Substitutions in an antibody Fv against a DUF1653 domain-containing protein

Target, the DUF1653 domain-containing protein (possibly a single domain of it), whose residues carry no prefix: MNTREIKIGAKYRHFKGNEYLVLHVAKHSETLEEYVVYQALYGERGIWIRPLEMFLSMKEVEEKQVFRFEEIL

Starting Fv, numbered sequentially along the heavy (H:) and light (L:) chains: VH: QVHLVQSGAEVKEPGSSVTVSCKASGGFSSIPAVSWVRQAPGQGLEWMGGINRLLGTVTSAQRFQGRVTFTADESTTTVYMDLSSLRSDDTAVYYCARIILMAEGGDDDYSFIGFDSWGQGTLVTVSS VL: EIVMTQSPATLSLSSGERATLSCRASRSVSTDLAWYQQKPGQAPRLLIYDASLLQTGFSARFAGSGSGTEFTLTISSLQSEDSAIYYCQQSYDSPSWTFGQGTKVEIK

Computed backbone of the complex, before any changes:
């Protein structure tokens, strides 16, 4: 069970190293699923969406549990 | 809603070829990629490969390379699987399925999410 | 190629019981693991993705867990409509996405 809360306006680091700014949480108009709206802090600074639960989920990297996206304090 | 409608059942001779079609009845707009998965009678599921329309790539599972071809017709919103040199152990139900991919983070690194919409299946029987 | 092994082959339980299905990968697949439900004469349906995320349209009675090489699908209170074959599938090792052989769940 994922217990983290998303922080709108905070920066997050993806487990592969790139950094993103969380802009909003939106609902899919047909399914009502929540999506994180986030912006890349590199390259062309593209804006992306993904399911909220997936954004806050864990990954296993080299036998260690890490956050998929970790808040940068 | 994504709706994938496949061509009808076929009976084939060993050594021949089969083409199974998969039409996206609502069009291609929500179907970036399509895979093919087969299931022999009483057996499990086997991924065969597919076509990624966004990237313009075709991928086939190693065991089918040289025998399988995947194509898409944009005007009829239909994808095709062609399997050649048929053998009796190719008898199976062949499914097409929409691949859901998601950019890992925000770059060109994509993660497979799943096969979230499936055609009804096409039985191909290869007789002696 | 990564081999996915499911157990048990058949799980026979009474309605209302908790069902626990196991899936083991021959090498780590991280969380790149999906579960599918397939009823007789039907195509599979995506049930769980990314090891633990429930697909829209399924009851919260279904839960997925695990990472690496060991994964579990749990049905907290088995209903008659849950009778099906359940498949796990890894998507870590492209282009060799492999399925487990399936676990048949049936109501006594």
């Amino acid at each position: 069970m994922n217990t983290r809360e998303i922080k709108i306006g905070a920066k997050y680091r993806h487990f592969k190293g790139n950094e993103y700014l969380v802009l909003h949480v939106a609902k899919h108009s047909e399914t009502l699923e929540e999506y994180v709206v986030y912006q890349a802090l590199y390259g062309e600074r593209g804006i992306w969406i993904r399911p909220l639960e997936m954004f806050l989920s864990m990954k296993e990297v080299e036998e260690k549990q890490v956050f998929r996206f970790e808040e940068i304090l | 809603q994504v709706h994938l409608v496949q061509s009808g059942a076929e009976v084939k001779e060993p050594g021949s070829s089969v083409t199974v079609s998969c039409k996206a009845s609502g069009g291609f707009s929500s179907i970036p990629a399509v895979s093919w998965v087969r299931q022999a009678p009483g057996q499990g599921l086997e991924w065969m490969g597919g076509i990624n329309r966004l990237l313009g790539t075709v991928t086939s599972a190693q065991r089918f390379q040289g025998r399988v071809t995947f194509t898409a017709d944009e005007s009829t919103t239909t994808v095709y699987m062609d399997l050649s040199s048929l053998r009796s152990d190719d008898t199976a139900v062949y499914y097409c399925a929409r691949i859901i991919l998601m950019a890992e983070g925000g770059d060109d690194d994509y993660s497979f999410i799943g096969f979230d919409s499936w055609g009804q299946g096409t039985l191909v029987t290869v007789s002696s | 190629e990564i081999v996915m092994t499911q157990s048990p082959a058949t799980l026979s339980l009474s309605s209302g019981e908790r069902a626990t299905l196991s899936c083991r990968a021959s090498r780590s697949v991280s969380t790149d693991l999906a579960w599918y439900q397939q009823k007789p004469g039907q195509a599979p349906r995506l049930l769980i993705y990314d090891a633990s995320l429930l697909q829209t349209g399924f009851s919260a009675r279904f839960a997925g867990s695990g990472s690496g090489t060991e994964f579990t699908l749990t049905i907290s209170s088995l209903q008659s409509e849950d009778s099906a074959i359940y498949y796990c599938q890894q998507s870590y090792d492209s282009p060799s996405w492999t399925f487990g052989q399936g676990t048949k769940v049936e109501i006594k």

All structures, and all judgements of whether binding rises, falls or holds, are computed rather than measured.

Mutant 1. Under L:Ser52Ala, predicted binding to the target is preserved. This CDR-L2 residue makes no steady contact as either serine or alanine, so its hydroxyl appears dispensable. The substitution is not kept, and the starting design remains the reference.

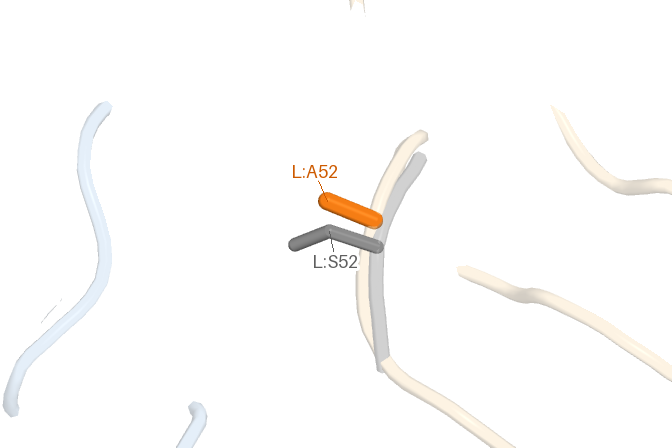
L:Ser52Ala, with the old side chain in gray and the new in orange; target residues are blue in the close-ups, but none is near enough to appear here. Here and below, any dashes link polar atoms that lie close in one sampled model; the text counts only contacts that most of the models share.

Mutant 2. With H:Ala103Met, the modelled hold on the target tightens. Like the alanine, this CDR-H3 methionine rests against Trp48 and hydrogen-bonds through its backbone to Arg50, both in target strands. A longer, flexible nonpolar side chain probably covers the indole more fully. The gain comes despite the loss of backbone hydrogen bonds from H:Gly105 to Tyr38 and from H:Gly106 to Tyr20. This mutant becomes the reference.

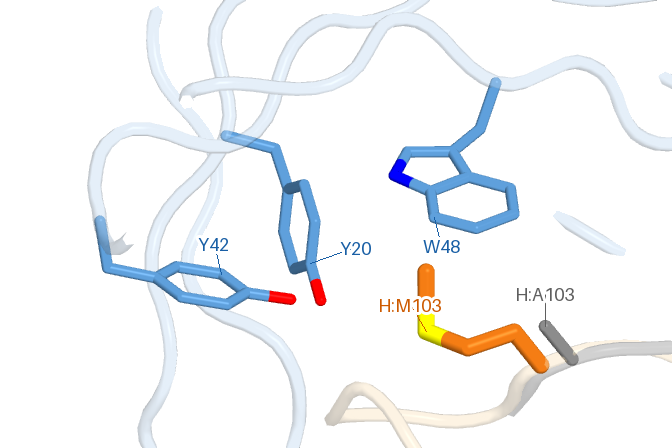
H:Ala103Met with target Tyr20, Tyr42 and Trp48.

Mutant 3. The computed verdict on H:Ile100Arg is beneficial. Neither side chain at this CDR-H3 position touches the target consistently, so contacts do not explain the result. An effect on the shape or charge of this acidic loop is conceivable. The arginine joins the reference.

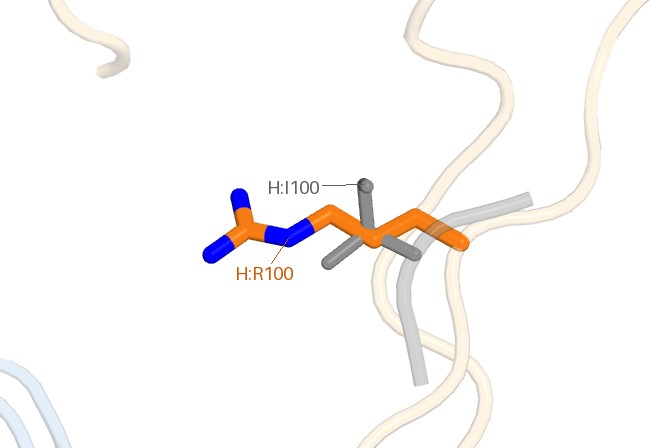
H:Ile100Arg, with no target residue close enough to draw.

Mutant 4. Under H:Met102Gln and H:Tyr110Trp together, both in CDR-H3, binding is predicted to be better. The methionine lies against Arg50, Pro51 and Met54; the glutamine gives up Pro51, keeps the others and brings an amide able to hydrogen-bond. Where the tyrosine has no lasting contact, the larger tryptophan reaches Trp48, adding aromatic packing to the residue that H:Met103 already covers. H:Gly105 also gains a backbone hydrogen bond to Tyr20. The credit cannot be divided between the substitutions, and both are carried forward.

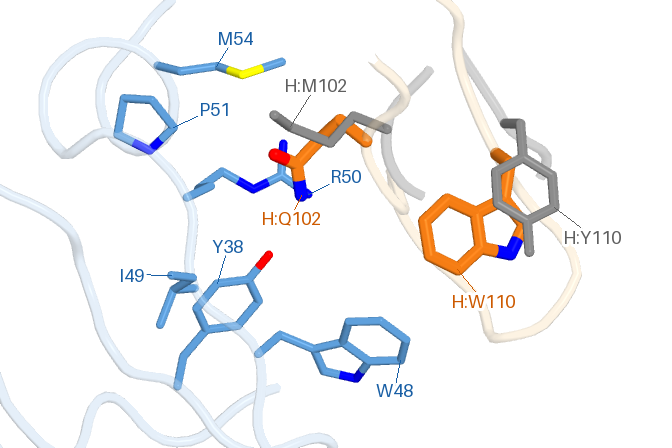
H:Met102Gln and H:Tyr110Trp with target Tyr38, Trp48, Ile49, Arg50, Pro51 and Met54.

Mutant 5. Under L:Leu53Phe, predicted binding is impaired. Leucine and phenylalanine at this CDR-L2 position both sit on Glu53 and Met54 of a target helix, so the ring finds no new partner. Meanwhile H:Gln102 loses touch with Met54, and L:Thr56 loses its hydrogen bond to Glu33. A rigid ring may fit this helical surface less well than the smaller, branched leucine. The reference is unchanged.

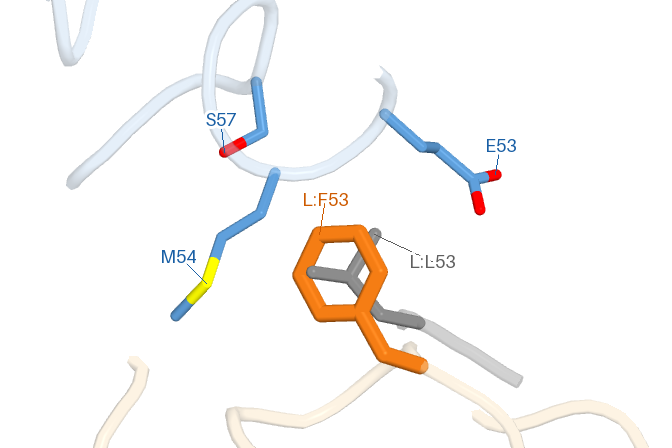
L:Leu53Phe with target Glu53, Met54 and Ser57.

Mutant 6. With H:Asp109Asn, the modelled hold loosens sharply. The CDR-H3 aspartate lies against Lys16, in a target loop, and forms a salt bridge with it. Asparagine keeps the packing but offers only a neutral hydrogen bond, and a hydrogen bond from L:Ser28 to Glu60 also disappears. Since the side chains are nearly the same shape, the missing charge is the likely cause. The aspartate stays.

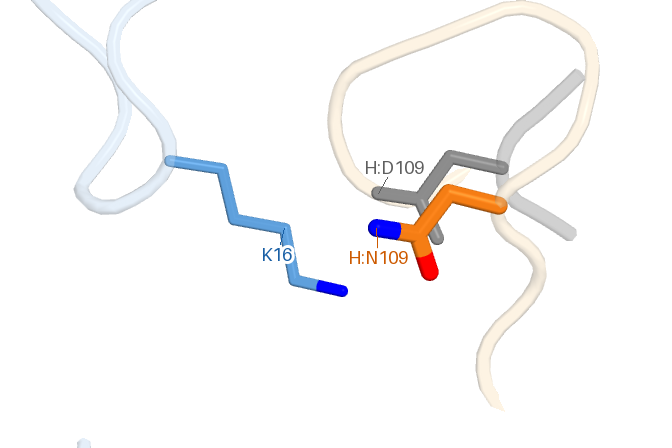
H:Asp109Asn with target Lys16.

Mutant 7. The computation finds H:Gln102Phe detrimental. The phenylalanine adds Pro51 to the glutamine's contacts with Arg50 and Met54, but further along CDR-H3 the backbone hydrogen bonds from H:Glu104 to His14 and Arg50 and from H:Gly105 to Tyr20 are lost. A bulky ring seems to unseat the loop at a position where the slender methionine and glutamine are accommodated. The reference keeps glutamine.

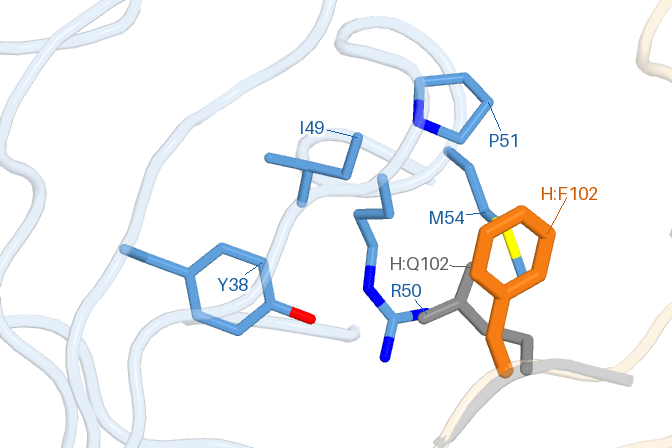
H:Gln102Phe with target Tyr38, Ile49, Arg50, Pro51 and Met54.

Mutant 8. Under L:Tyr49His, predicted binding is far worse. The tyrosine, a framework residue just before CDR-L2, only grazes Glu33, Pro51 and Met54, yet with histidine the complex cannot be modelled with confidence. Such faint contacts do not account for so large an effect. The tyrosine may support the neighbouring binding loops in a way that a smaller, more polar ring cannot. It is retained.

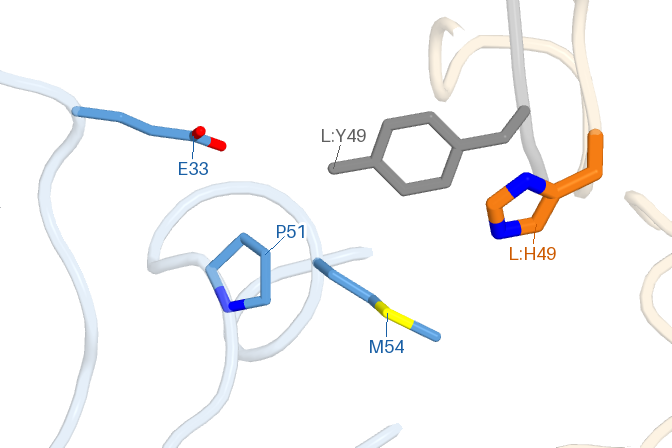
L:Tyr49His with target Glu33, Pro51 and Met54.

Mutant 9. Under H:Asp109Ser combined with L:Leu53Phe, binding is predicted to be severely impaired. No reliable placement on the target emerges, so the new contacts cannot be read. Serine has no charge with which to replace the salt bridge to Lys16, and the phenylalanine, which takes the leucine's place at Glu53 and Met54, is already unfavorable alone. Both plausibly contribute, and neither is kept.

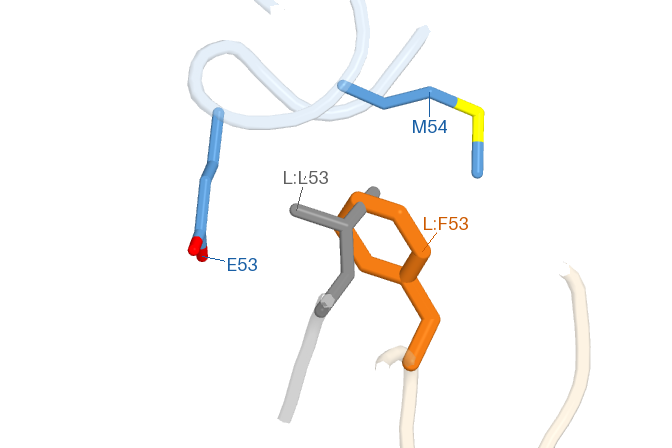
The L:Leu53Phe site of this double mutant, with target Glu53 and Met54.

Mutant 10. With H:Ser111Ala, the predicted hold on the target tightens. This CDR-H3 position has no persistent target contact before or after, so the contacts leave the gain unexplained. Removing the hydroxyl might favor a loop conformation that presents the adjacent H:Asp109 and H:Trp110 well. This mutant becomes the reference.

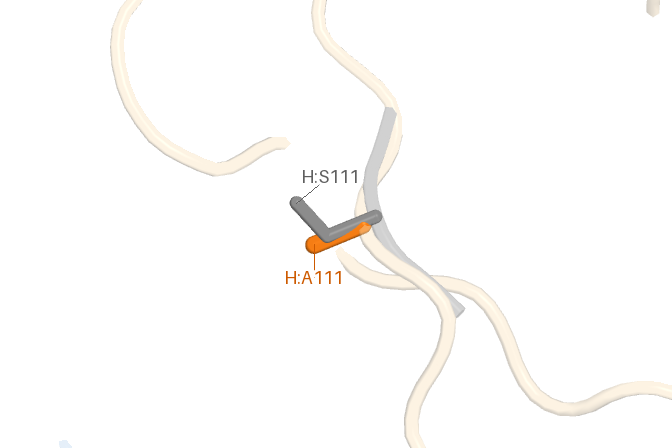
H:Ser111Ala, with no target residue within drawing range.

Mutant 11. The computed verdict on H:Asp109Asn, now made alongside H:Ala111, is strongly detrimental. The salt bridge to Lys16 again gives way to a hydrogen bond while the packing survives. This time the losses elsewhere are the backbone hydrogen bonds from H:Glu104 to His14 and Arg50 and from H:Gly105 to Tyr20. The secondary damage differs from that in mutant 6, which leaves the lost charge pair as the common factor and probable cause. The reference stands.

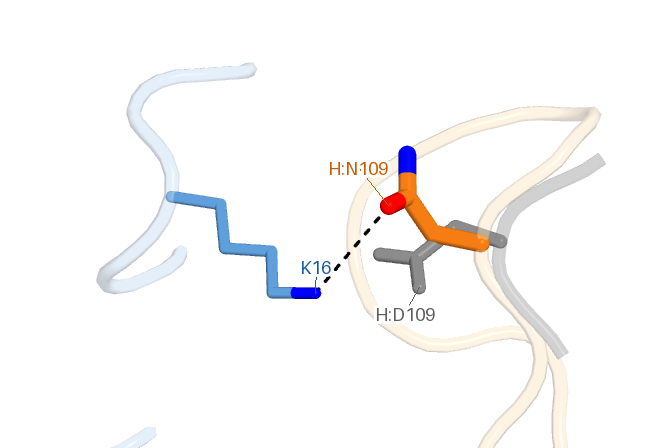
H:Asp109Asn in the H:Ala111 background, with target Lys16.

Mutant 12. Under L:Ser30Asn with L:Leu53Phe, modelled binding is much worse. The CDR-L1 serine hydrogen-bonds to the backbone of Glu60, in a target strand, whereas the asparagine merely brushes that residue. The phenylalanine extends from Glu53 and Met54 to Ser57, but H:Gln102 comes off Met54 and L:Ser67 loses its hydrogen bond to Gln65. The drop exceeds that in mutant 5, hinting that a short hydroxyl suits the approach to Glu60, although the asparagine is not tested alone. Neither substitution is adopted.

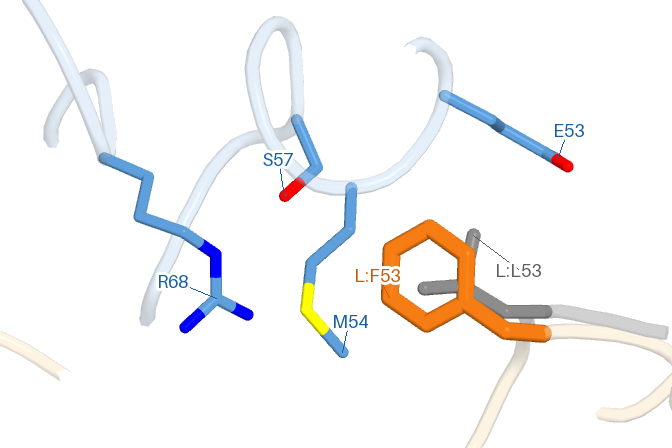
The L:Leu53Phe site of this double mutant, with target Glu53, Met54, Ser57 and Arg68.

Mutant 13. Under H:Glu104Asp, predicted binding is greatly impaired. The CDR-H3 glutamate forms salt bridges with Arg50 and Arg68, lies against His14 and Phe15, hydrogen-bonds to His14, and ties its own backbone to His14 and Arg50. Aspartate retains only the salt bridges, and H:Trp110 also leaves Trp48. Charge alone is apparently insufficient here: the extra methylene seems to let the carboxylate reach the arginines while the rest of the residue stays seated. The glutamate remains.

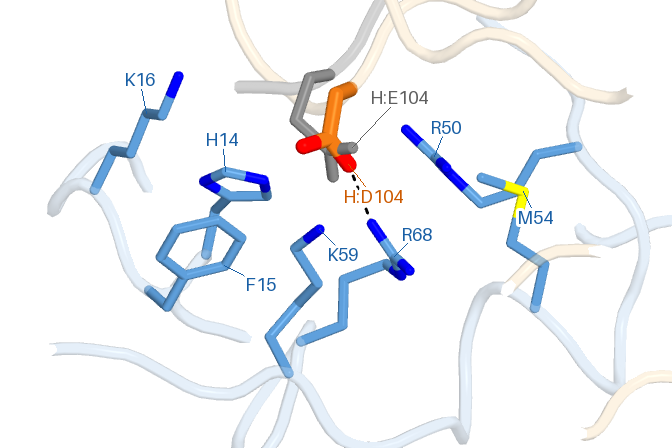
H:Glu104Asp with target His14, Phe15, Arg50 and Arg68 among the surrounding residues.

Mutant 14. With L:Ser52Ala and L:Leu53Phe, the computed hold loosens. Position 52 stays clear of the target, and the phenylalanine meets the same Glu53 and Met54 as the leucine. Packing is lost between H:Gln102 and Arg50 and between L:Thr56 and Thr31. Since the alanine alone is neutral in mutant 1, the ring is the likelier cause. The reference does not change.

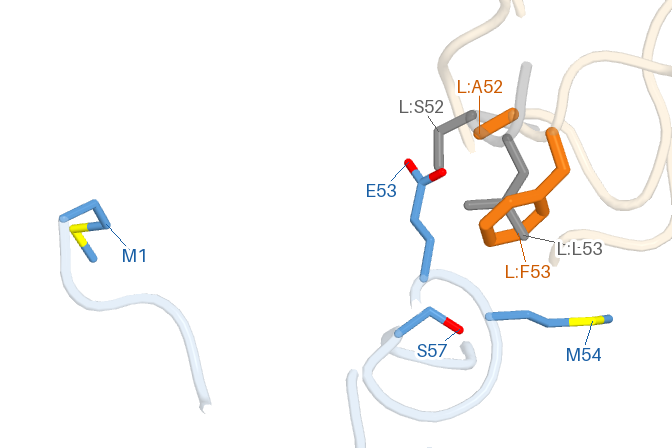
L:Ser52Ala and L:Leu53Phe with target Met1, Glu53, Met54 and Ser57.

Mutant 15. The pairing of H:Asp107Pro with L:Leu53Phe is computed to be detrimental. In CDR-H3, the aspartate hardly reaches Tyr42 of a target loop, while proline settles against it, as its nonpolar ring often does with aromatics. The phenylalanine stays on Glu53 and Met54, and L:Tyr49 gains packing on Met54. As in mutant 5, however, H:Gln102 loses Met54 and L:Thr56 loses its bond to Glu33. The phenylalanine could account for the decline, leaving the proline's own effect unknown. Neither is carried forward.

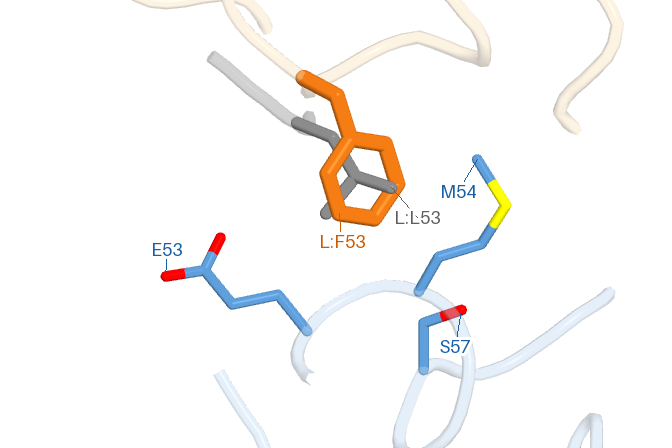
The L:Leu53Phe site of this double mutant, with target Glu53, Met54 and Ser57.

Mutant 16. Under L:Leu53Phe alone, on the reference containing H:Ala111, predicted binding is worse. The ring keeps Glu53 and Met54 and also reaches Ser57, with no evident loss elsewhere, so the contacts do not explain this decline. Touching more of the target need not mean fitting it better, and every mutant carrying this phenylalanine falls below its reference. Leucine stays.

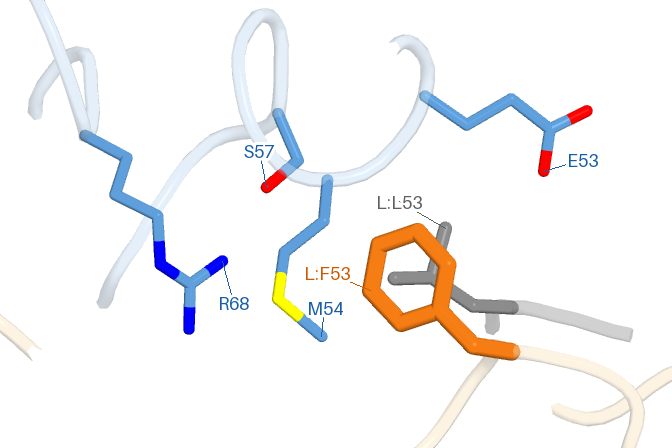
L:Leu53Phe with target Glu53, Met54, Ser57 and Arg68.

Mutant 17. Under L:Asp32Asn, modelled binding is heavily impaired. The CDR-L1 aspartate forms a salt bridge with Lys59, in a target strand, and asparagine reduces this to a hydrogen bond. As at Lys16, a neutral amide of similar size seems a poor replacement for a carboxylate facing a lysine. The substitution is not kept.

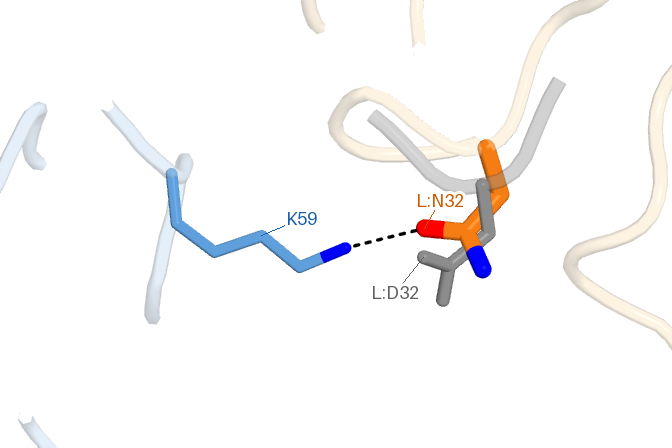
L:Asp32Asn with target Lys59.

The best design overall is mutant 10, which carries H:Ile100Arg, H:Met102Gln, H:Ala103Met, H:Tyr110Trp and H:Ser111Ala, all in CDR-H3. It is predicted to bind far better than the starting Fv, and its interface is modelled with confidence.

Final sequence: VH: QVHLVQSGAEVKEPGSSVTVSCKASGGFSSIPAVSWVRQAPGQGLEWMGGINRLLGTVTSAQRFQGRVTFTADESTTTVYMDLSSLRSDDTAVYYCARIRLQMEGGDDDWAFIGFDSWGQGTLVTVSS VL: EIVMTQSPATLSLSSGERATLSCRASRSVSTDLAWYQQKPGQAPRLLIYDASLLQTGFSARFAGSGSGTEFTLTISSLQSEDSAIYYCQQSYDSPSWTFGQGTKVEIK

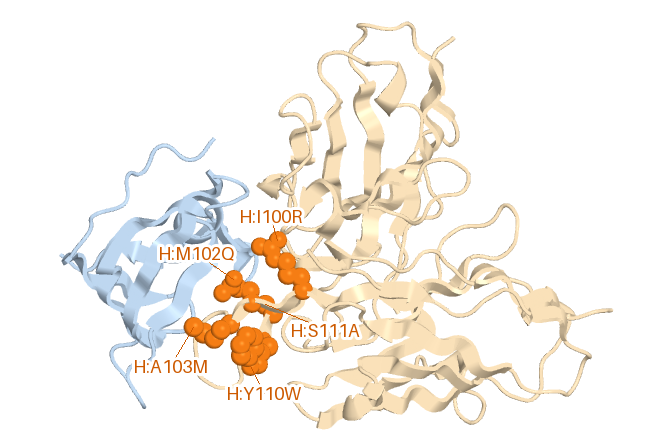
The final complex, with the target in pale blue, the binder in pale orange and the side chains that differ from the start as orange spheres.

The predictions favor, above all, a binder that meets this target's basic residues with carboxylates of the right reach. That means aspartate at H:109 for Lys16, aspartate at L:32 for Lys59, and glutamate at H:104 for Arg50 and Arg68, where it also engages His14 and Phe15. L:Asp50 pairs with Lys59 and Arg68 as well, though it is not varied.

Around these charges, the models favor nonpolar cover for Trp48, from methionine at H:103 and probably tryptophan at H:110. Met54 is best met by non-aromatic side chains: leucine at L:53 and glutamine at H:102, with the unvaried H:Ile113 alongside. The glutamine also hydrogen-bonds to the backbone of Ile49 in the final model, although its benefit is seen only together with the tryptophan. Small hydroxyl residues supply the light chain's hydrogen bonds, with L:Ser30 to Glu60, L:Thr31 to Lys59, L:Thr56 to Glu33 and L:Ser67 to Glu60 and Gln65. Arginine at H:100, alanine at H:111 and tyrosine at L:49 are preferred despite little or no direct contact.

The predictions argue against neutralizing H:Asp109 or L:Asp32, shortening H:Glu104, replacing L:Tyr49 with histidine, or placing phenylalanine at H:102 or L:53, even where the ring touches more of the target.